Substitutions in a minibinder against MbtH

The target is protein MbtH from Mycobacterium bovis.

Target sequence: MSTNPFDDDNGAFFVLVNDEDQHSLWPVFADIPAGWRVVHGEASRAACLDYVEKNWTDLRPKSLRDAMAED

Starting binder sequence: SPEEEARILRELQAAKRELEEAAEEIMKGLESLSEVEEVQRRVSEVKRRVYELAEMVYGNRELLLAFMRNETEIRMLERMLKKIEKKLRQ

A model of the two together, with the target as the first chain:
């Protein structure tokens, strides 16, 4: 039994992305925070994690990646 | 209360920094099962601390977002570490 209530297969989630290409699951019952946009869902927790795995392959924020590339 | 919410946010931010450190180590390359197991233990410790806060983030969107970002990254790191472990056992 998970101690994380958001780790429930019966829940429905979005995948959100910010301007740094960072990803987060988000429960569909909560208002979407400013600065984030829906790119996937509504779907199961497992399906949303699969989406994130395929689409967020470099976990570093985009600004850090860009700074390192300029040097 | 605002004071408790600020404390919870700081704890979630500290956890995020620890997860970013683990992610950096994974991206540099892990060459042994011992290295994988050490990073797995560190991620598991952060996971325990983050999950203790799970019921305290309801009703505050900033806390919920900080929590969900940690949760997502924890799961991604666990998946990455399991793939590396499997490869090293071959």
């Amino acid at each position: 039994m998970s101690t994380n209530p958001f780790d429930d297969d019966n829940g429905a989630f979005f995948v959100l992305v910010n301007d740094e290409d960072q990803h987060s699951l988000w429960p569909v019952f909560a208002d979407i925070p400013a600065g984030w946009r829906v790119v996937h869902g509504e779907a199961s927790r497992a399906a949303c994690l699969d989406y994130v795995e395929k689409n967020w392959t470099d976990l570093r924020p985009k600004s850090l990646r860009d700074a390192m590339a300029e040097d | 209360s605002p004071e408790e919410e600020a404390r919870i946010l700081r704890e979630l931010q500290a956890a995020k920094r620890e997860l970013e450190e683990a992610a950096e180590e994974i991206m540099k390359g892990l060459e042994s099962l011992s290295e994988v197991e050490e990073v797995q233990r560190r991620v598991s410790e952060v996971k325990r601390r983050v999950y203790e806060l799970a019921e305290m983030v309801y009703g505050n969107r900033e806390l919920l977002l900080a929590f969900m970002r940690n949760e997502t990254e924890i799961r991604m790191l666990e998946r990455m570490l399991k793939k590396i472990e499997k490869k090293l056992r071959q």

All structures and outcomes here come from computational prediction, not from an assay.

The first mutant, E55N, is predicted to be harmless, leaving the starting design as the incumbent, or best so far. In the binder's second helix, E55 has no steady partner, and asparagine only grazes target S2 and N4.

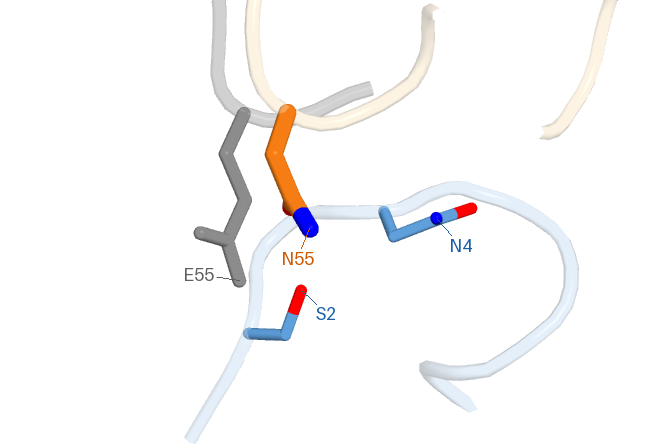
E55N beside target S2 and N4, with the old side chain in gray, the new one in orange and target residues in blue. Only one of the repeated predictions is pictured each time, with dashes for its possible hydrogen bonds; the text counts only contacts that most of the models share.

E55N+F67Y is also predicted to be harmless and is set aside. F67, in the binder's third helix, rests against target N4 and F6. Tyrosine keeps the F6 contact and hydrogen-bonds to N4, without evident benefit.

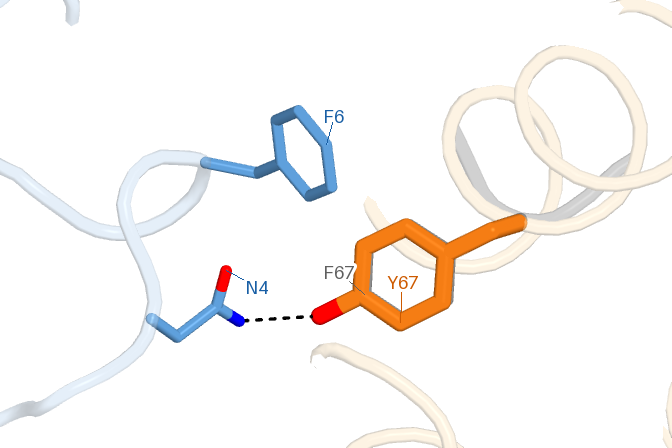
F67Y with target N4 and F6.

For R75D+M76I, the prediction is again neutral, and the incumbent stays. In the third helix, R75 forms a salt bridge with target D7 but lies near the like-charged target R45, whereas aspartate pairs with R45. Isoleucine at 76 keeps target V52 and E53 and trades L49 for L59. These exchanges may roughly balance.

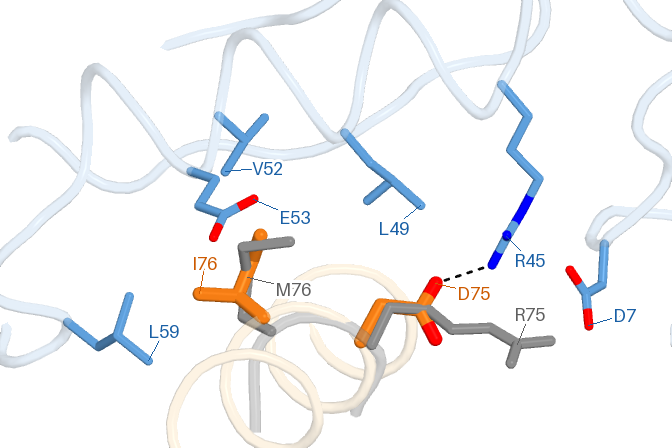
R75D+M76I among target D7, R45, L49, V52, E53 and L59.

At the same positions, R75M+M76H is predicted to be harmful. The binder adopts a different pose, with M75 against target S24, W26 and W36, and H76 against target F6. Losing a salt bridge while making position 76 more polar may weaken the fit around target L49, though the two effects cannot be separated.

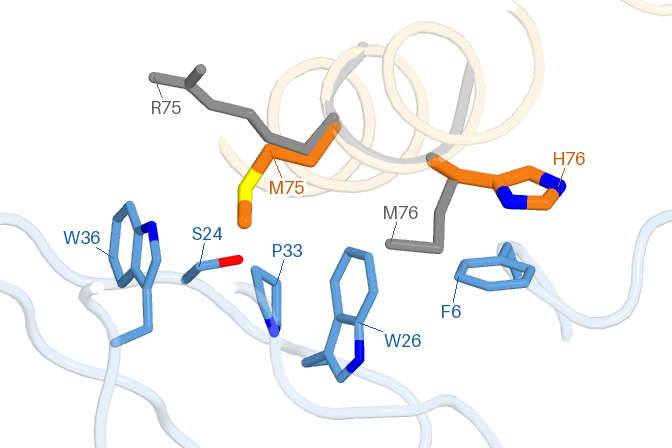
R75M+M76H near target F6, S24, W26 and W36, with the old binder laid onto the new pose.

Reversing a charge in the first helix with E24K is predicted to be harmless. Neither side chain touches the target consistently, which probably explains the indifference, and the incumbent is unchanged.

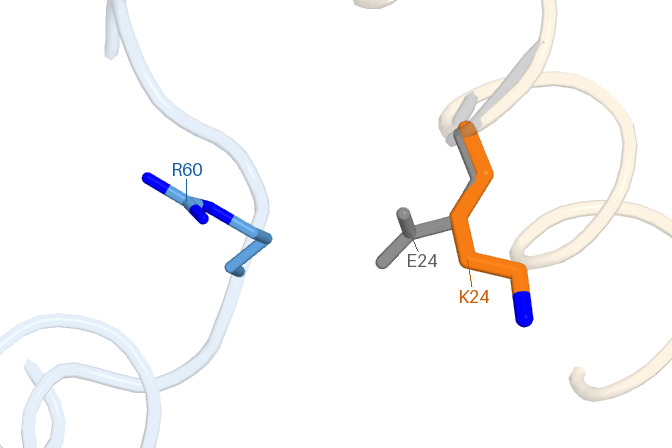
E24K and target R60.

L65V+R75S is predicted to be slightly harmful. Valine meets the same target residues as L65 in the third helix, the nonpolar group of W26, P33 and W36, but may fill the space less fully. Serine at 75 gives up the salt bridge to target D7 and hydrogen-bonds to target R45. Either substitution could account for the small loss.

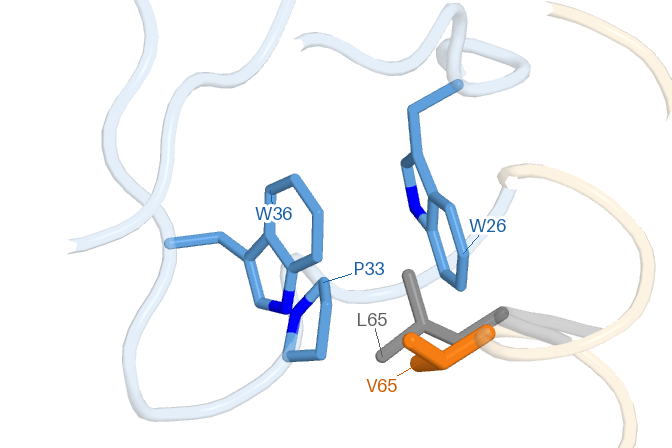
L65V against target W26, P33 and W36.

The mutant R61E is predicted to be harmless and is not retained. Near the start of the third helix, R61 lies against target W26, D31 and P33, while glutamate reaches only P33. The arginine therefore appears dispensable.

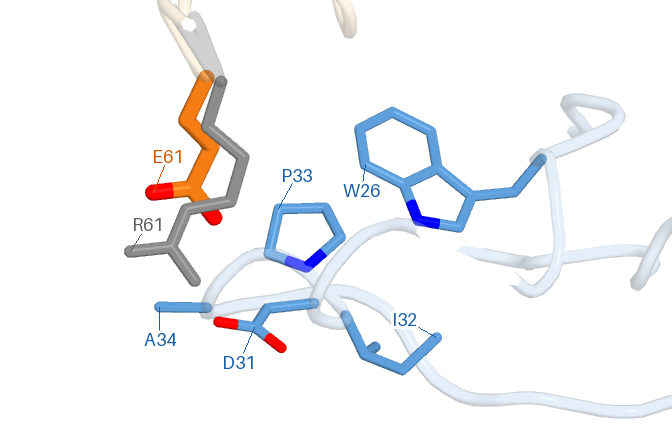
R61E with target W26, D31 and P33.

R61E+L65R is predicted to be severely harmful. The binder can no longer be placed reliably on the target, so its contacts cannot be interpreted. Because R61E alone is tolerated, L65R is the likely cause, presumably through the cost of burying a charge among target W26, P33 and W36.

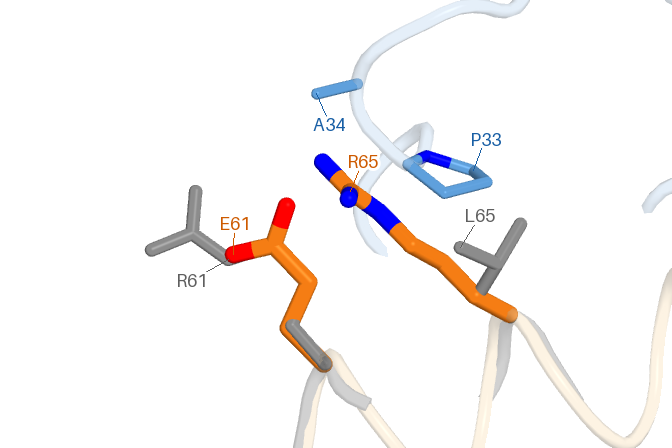
R61E+L65R near target P33 and A34, with the old binder laid onto the new pose.

Y51D+L65M is predicted to be helpful and becomes the incumbent. In the second helix, Y51 leans on target N4, which aspartate scarcely reaches. Methionine at 65 keeps target W26, P33 and W36, and its flexible chain may conform better to their rings. Elsewhere, the first helix engages, with binder E20 hydrogen-bonding to target Q22 and binder M27 touching target R60, while several contacts with target F6 disappear. Neither substitution can be credited alone.

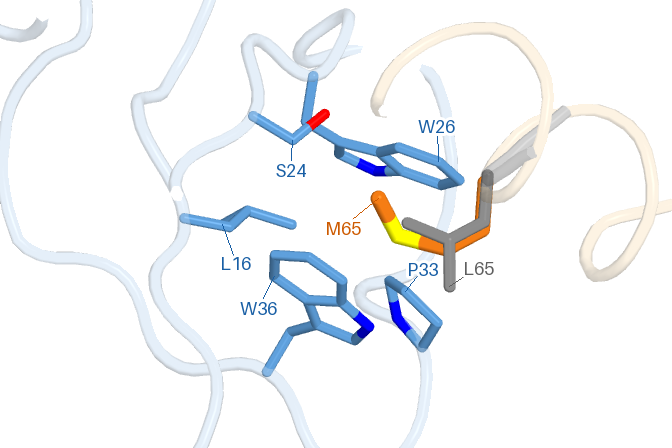
L65M among target L16, S24, W26, P33 and W36.

On this background, M65I is predicted to be slightly helpful, so the incumbent now carries D51 and I65. The side chain still meets target W26, P33 and W36, and a salt bridge between binder R61 and target D31 is lost. The contacts do not explain the small gain, though the more rigid isoleucine may suit the site's shape.

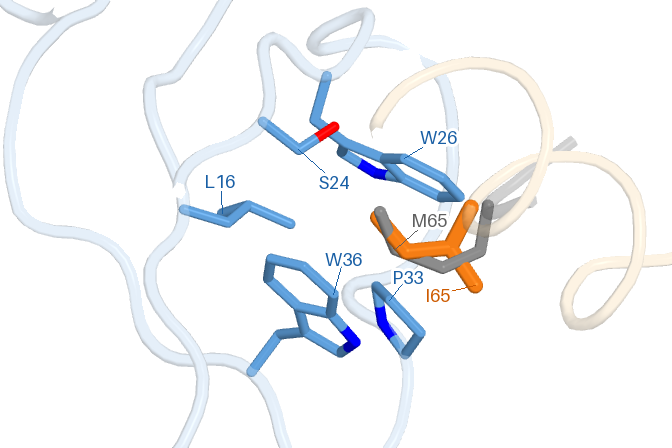
M65I with target W26, P33 and W36.

The pair R61Q+F67Y is predicted to be harmless and is not carried forward. Glutamine keeps target W26, adds P33 and hydrogen-bonds to the backbone of D31. Tyrosine again hydrogen-bonds to target N4, and touches F6 as well as P5. New hydrogen bonds need not help, perhaps because they replace similar bonds to water.

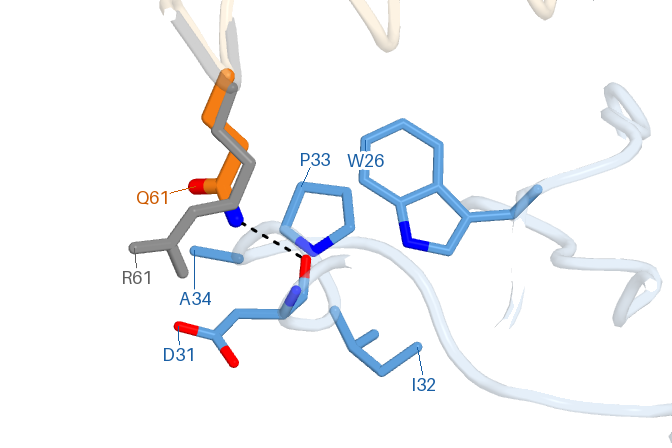
R61Q beside target W26, D31 and P33.

With E55N+I65M, the predicted effect is neutral, and the incumbent holds. Asparagine loses the hydrogen bond that E55 now makes to target T3, while methionine keeps isoleucine's partners. This agrees with only a narrow difference between those two residues at 65.

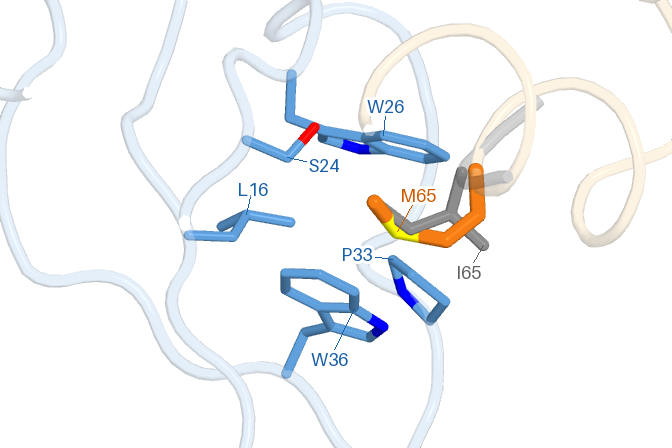
I65M against target W26, P33 and W36.

Restoring the original leucine with I65L is predicted to be harmful. Target W26, P33 and W36 remain in contact, but binder E20 loses target Q22 and P61, and binder D51 approaches the like-charged target D7. Leucine and isoleucine differ only in where they branch, so shape at 65 may influence how the whole binder sits.

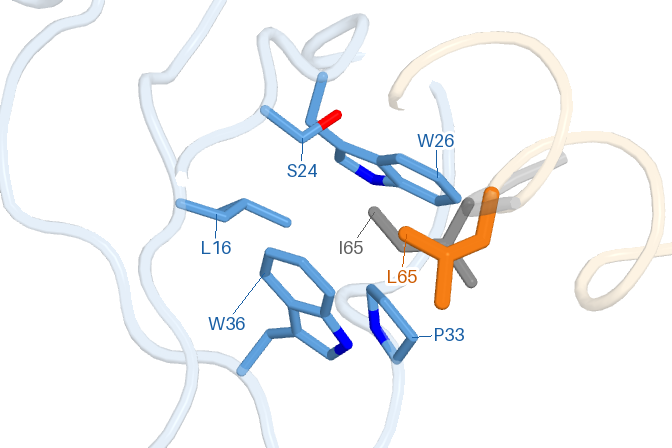
I65L among target L16, S24, W26, P33 and W36.

E55N+R61Q is predicted to be harmless, and neither substitution is kept. N55 again forfeits the hydrogen bond to target T3, and Q61 again reaches target P33 and the backbone of D31. Both positions seem tolerant of different polar residues.

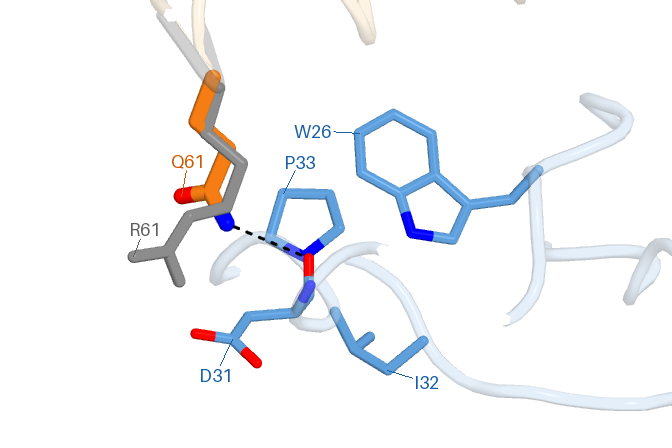
R61Q with target W26, D31, I32 and P33.

The combination E20Y+E73N is predicted to be harmful. In the incumbent, E20 hydrogen-bonds to target Q22 and touches P61, while E73, in the third helix, rests on target W56. Both replacements contact target L59 instead, and neighboring residues of the first helix change partners. The glutamates may help position this side of the binder, but their separate roles are unresolved.

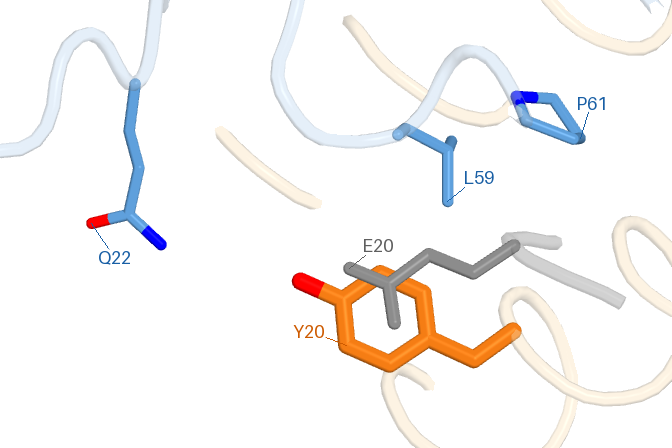
E20Y near target Q22, L59 and P61.

Q40R+I65K is predicted to be very harmful. Position 40, in the second helix, has no lasting target contact before or after. Lysine still lies against target W26, P33 and W36, but binder E20 loses target Q22 and P61, and binder M27 loses target R60. A charge in this nonpolar site is the likelier explanation, as with L65R, although Q40R is not excluded.

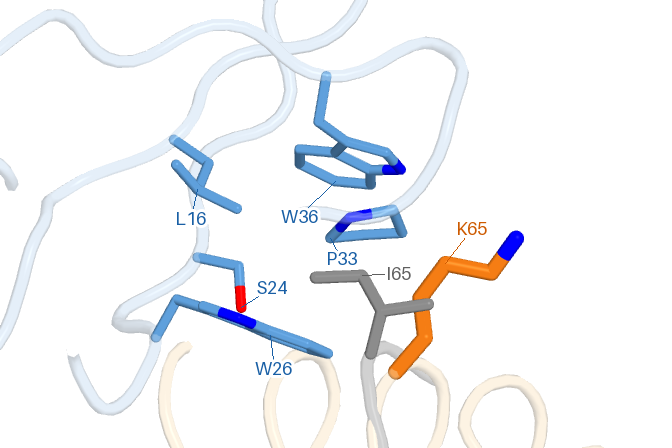
I65K with target W26, P33 and W36.

R61Q+R75E is predicted to be helpful, and both substitutions enter the incumbent. Q61 makes its familiar contacts with target W26, P33 and the D31 backbone. Glutamate at 75 keeps target L49, gives up F6 and the D7 salt bridge, and removes a positive charge from beside target R45. Since earlier mutants containing R61Q are neutral, relief of that repulsion may contribute. However, R75E is never tested alone, and aspartate, methionine and serine also remove the charge without a gain in their own pairings.

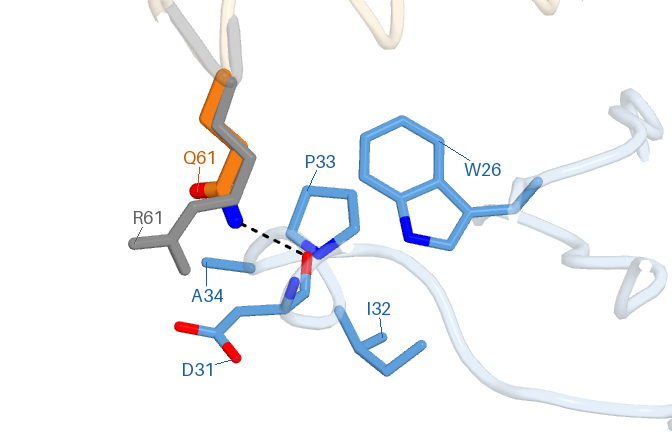
R61Q alongside target W26, D31 and P33.

The substitution T72W is predicted to be severely harmful. In the middle of the third helix, T72 fits against target S24 and V52 and hydrogen-bonds to the backbone of target L25. With tryptophan, no dependable arrangement of the complex emerges. The large ring probably cannot fit, and it lacks threonine's hydroxyl.

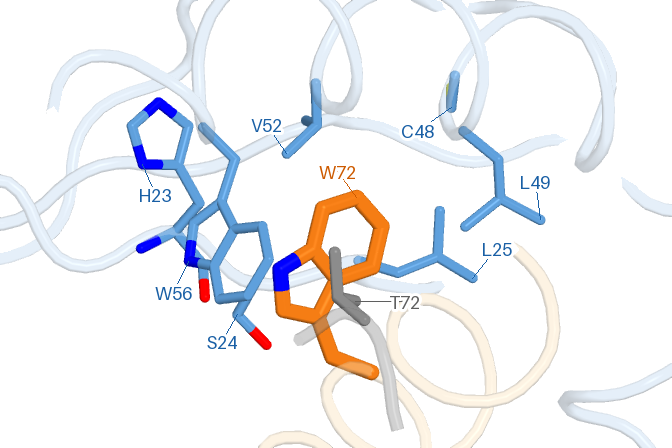
T72W among target H23, S24, L25, L49, V52 and W56.

The best design overall is Y51D+R61Q+L65I+R75E, which is predicted to be far better than the start and has a confidently modelled interface.

Final binder sequence: SPEEEARILRELQAAKRELEEAAEEIMKGLESLSEVEEVQRRVSEVKRRVDELAEMVYGNQELLIAFMRNETEIEMLERMLKKIEKKLRQ

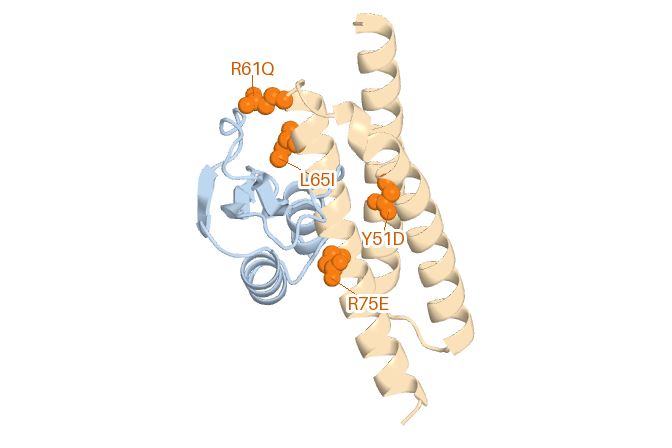
The final complex, with the target in pale blue, the binder in pale orange and side chains that differ from the start as orange spheres.

Against MbtH, the predictions favor an interface carried by the binder's third helix. Position 65 needs a nonpolar side chain shaped to target W26, P33 and W36, with isoleucine best, methionine close and leucine behind. Position 72 suits a small hydrogen-bonding residue such as threonine. Binder M68 and R69, which form backbone hydrogen bonds to target S24, and R79 and K83, which pair with the acidic patch at target D50 and E53, also belong to the modelled interface, though none is varied. A nonpolar residue suits position 76 near target V52 and L59. Glutamine at 61 with glutamate at 75 is favored, as is keeping glutamates at 20 and 73, while the separate value of D51 is unknown. Positions 24, 55 and 67 tolerate the substitutions tried. Above all, the predictions argue against positive charge at 65 and bulk at 72.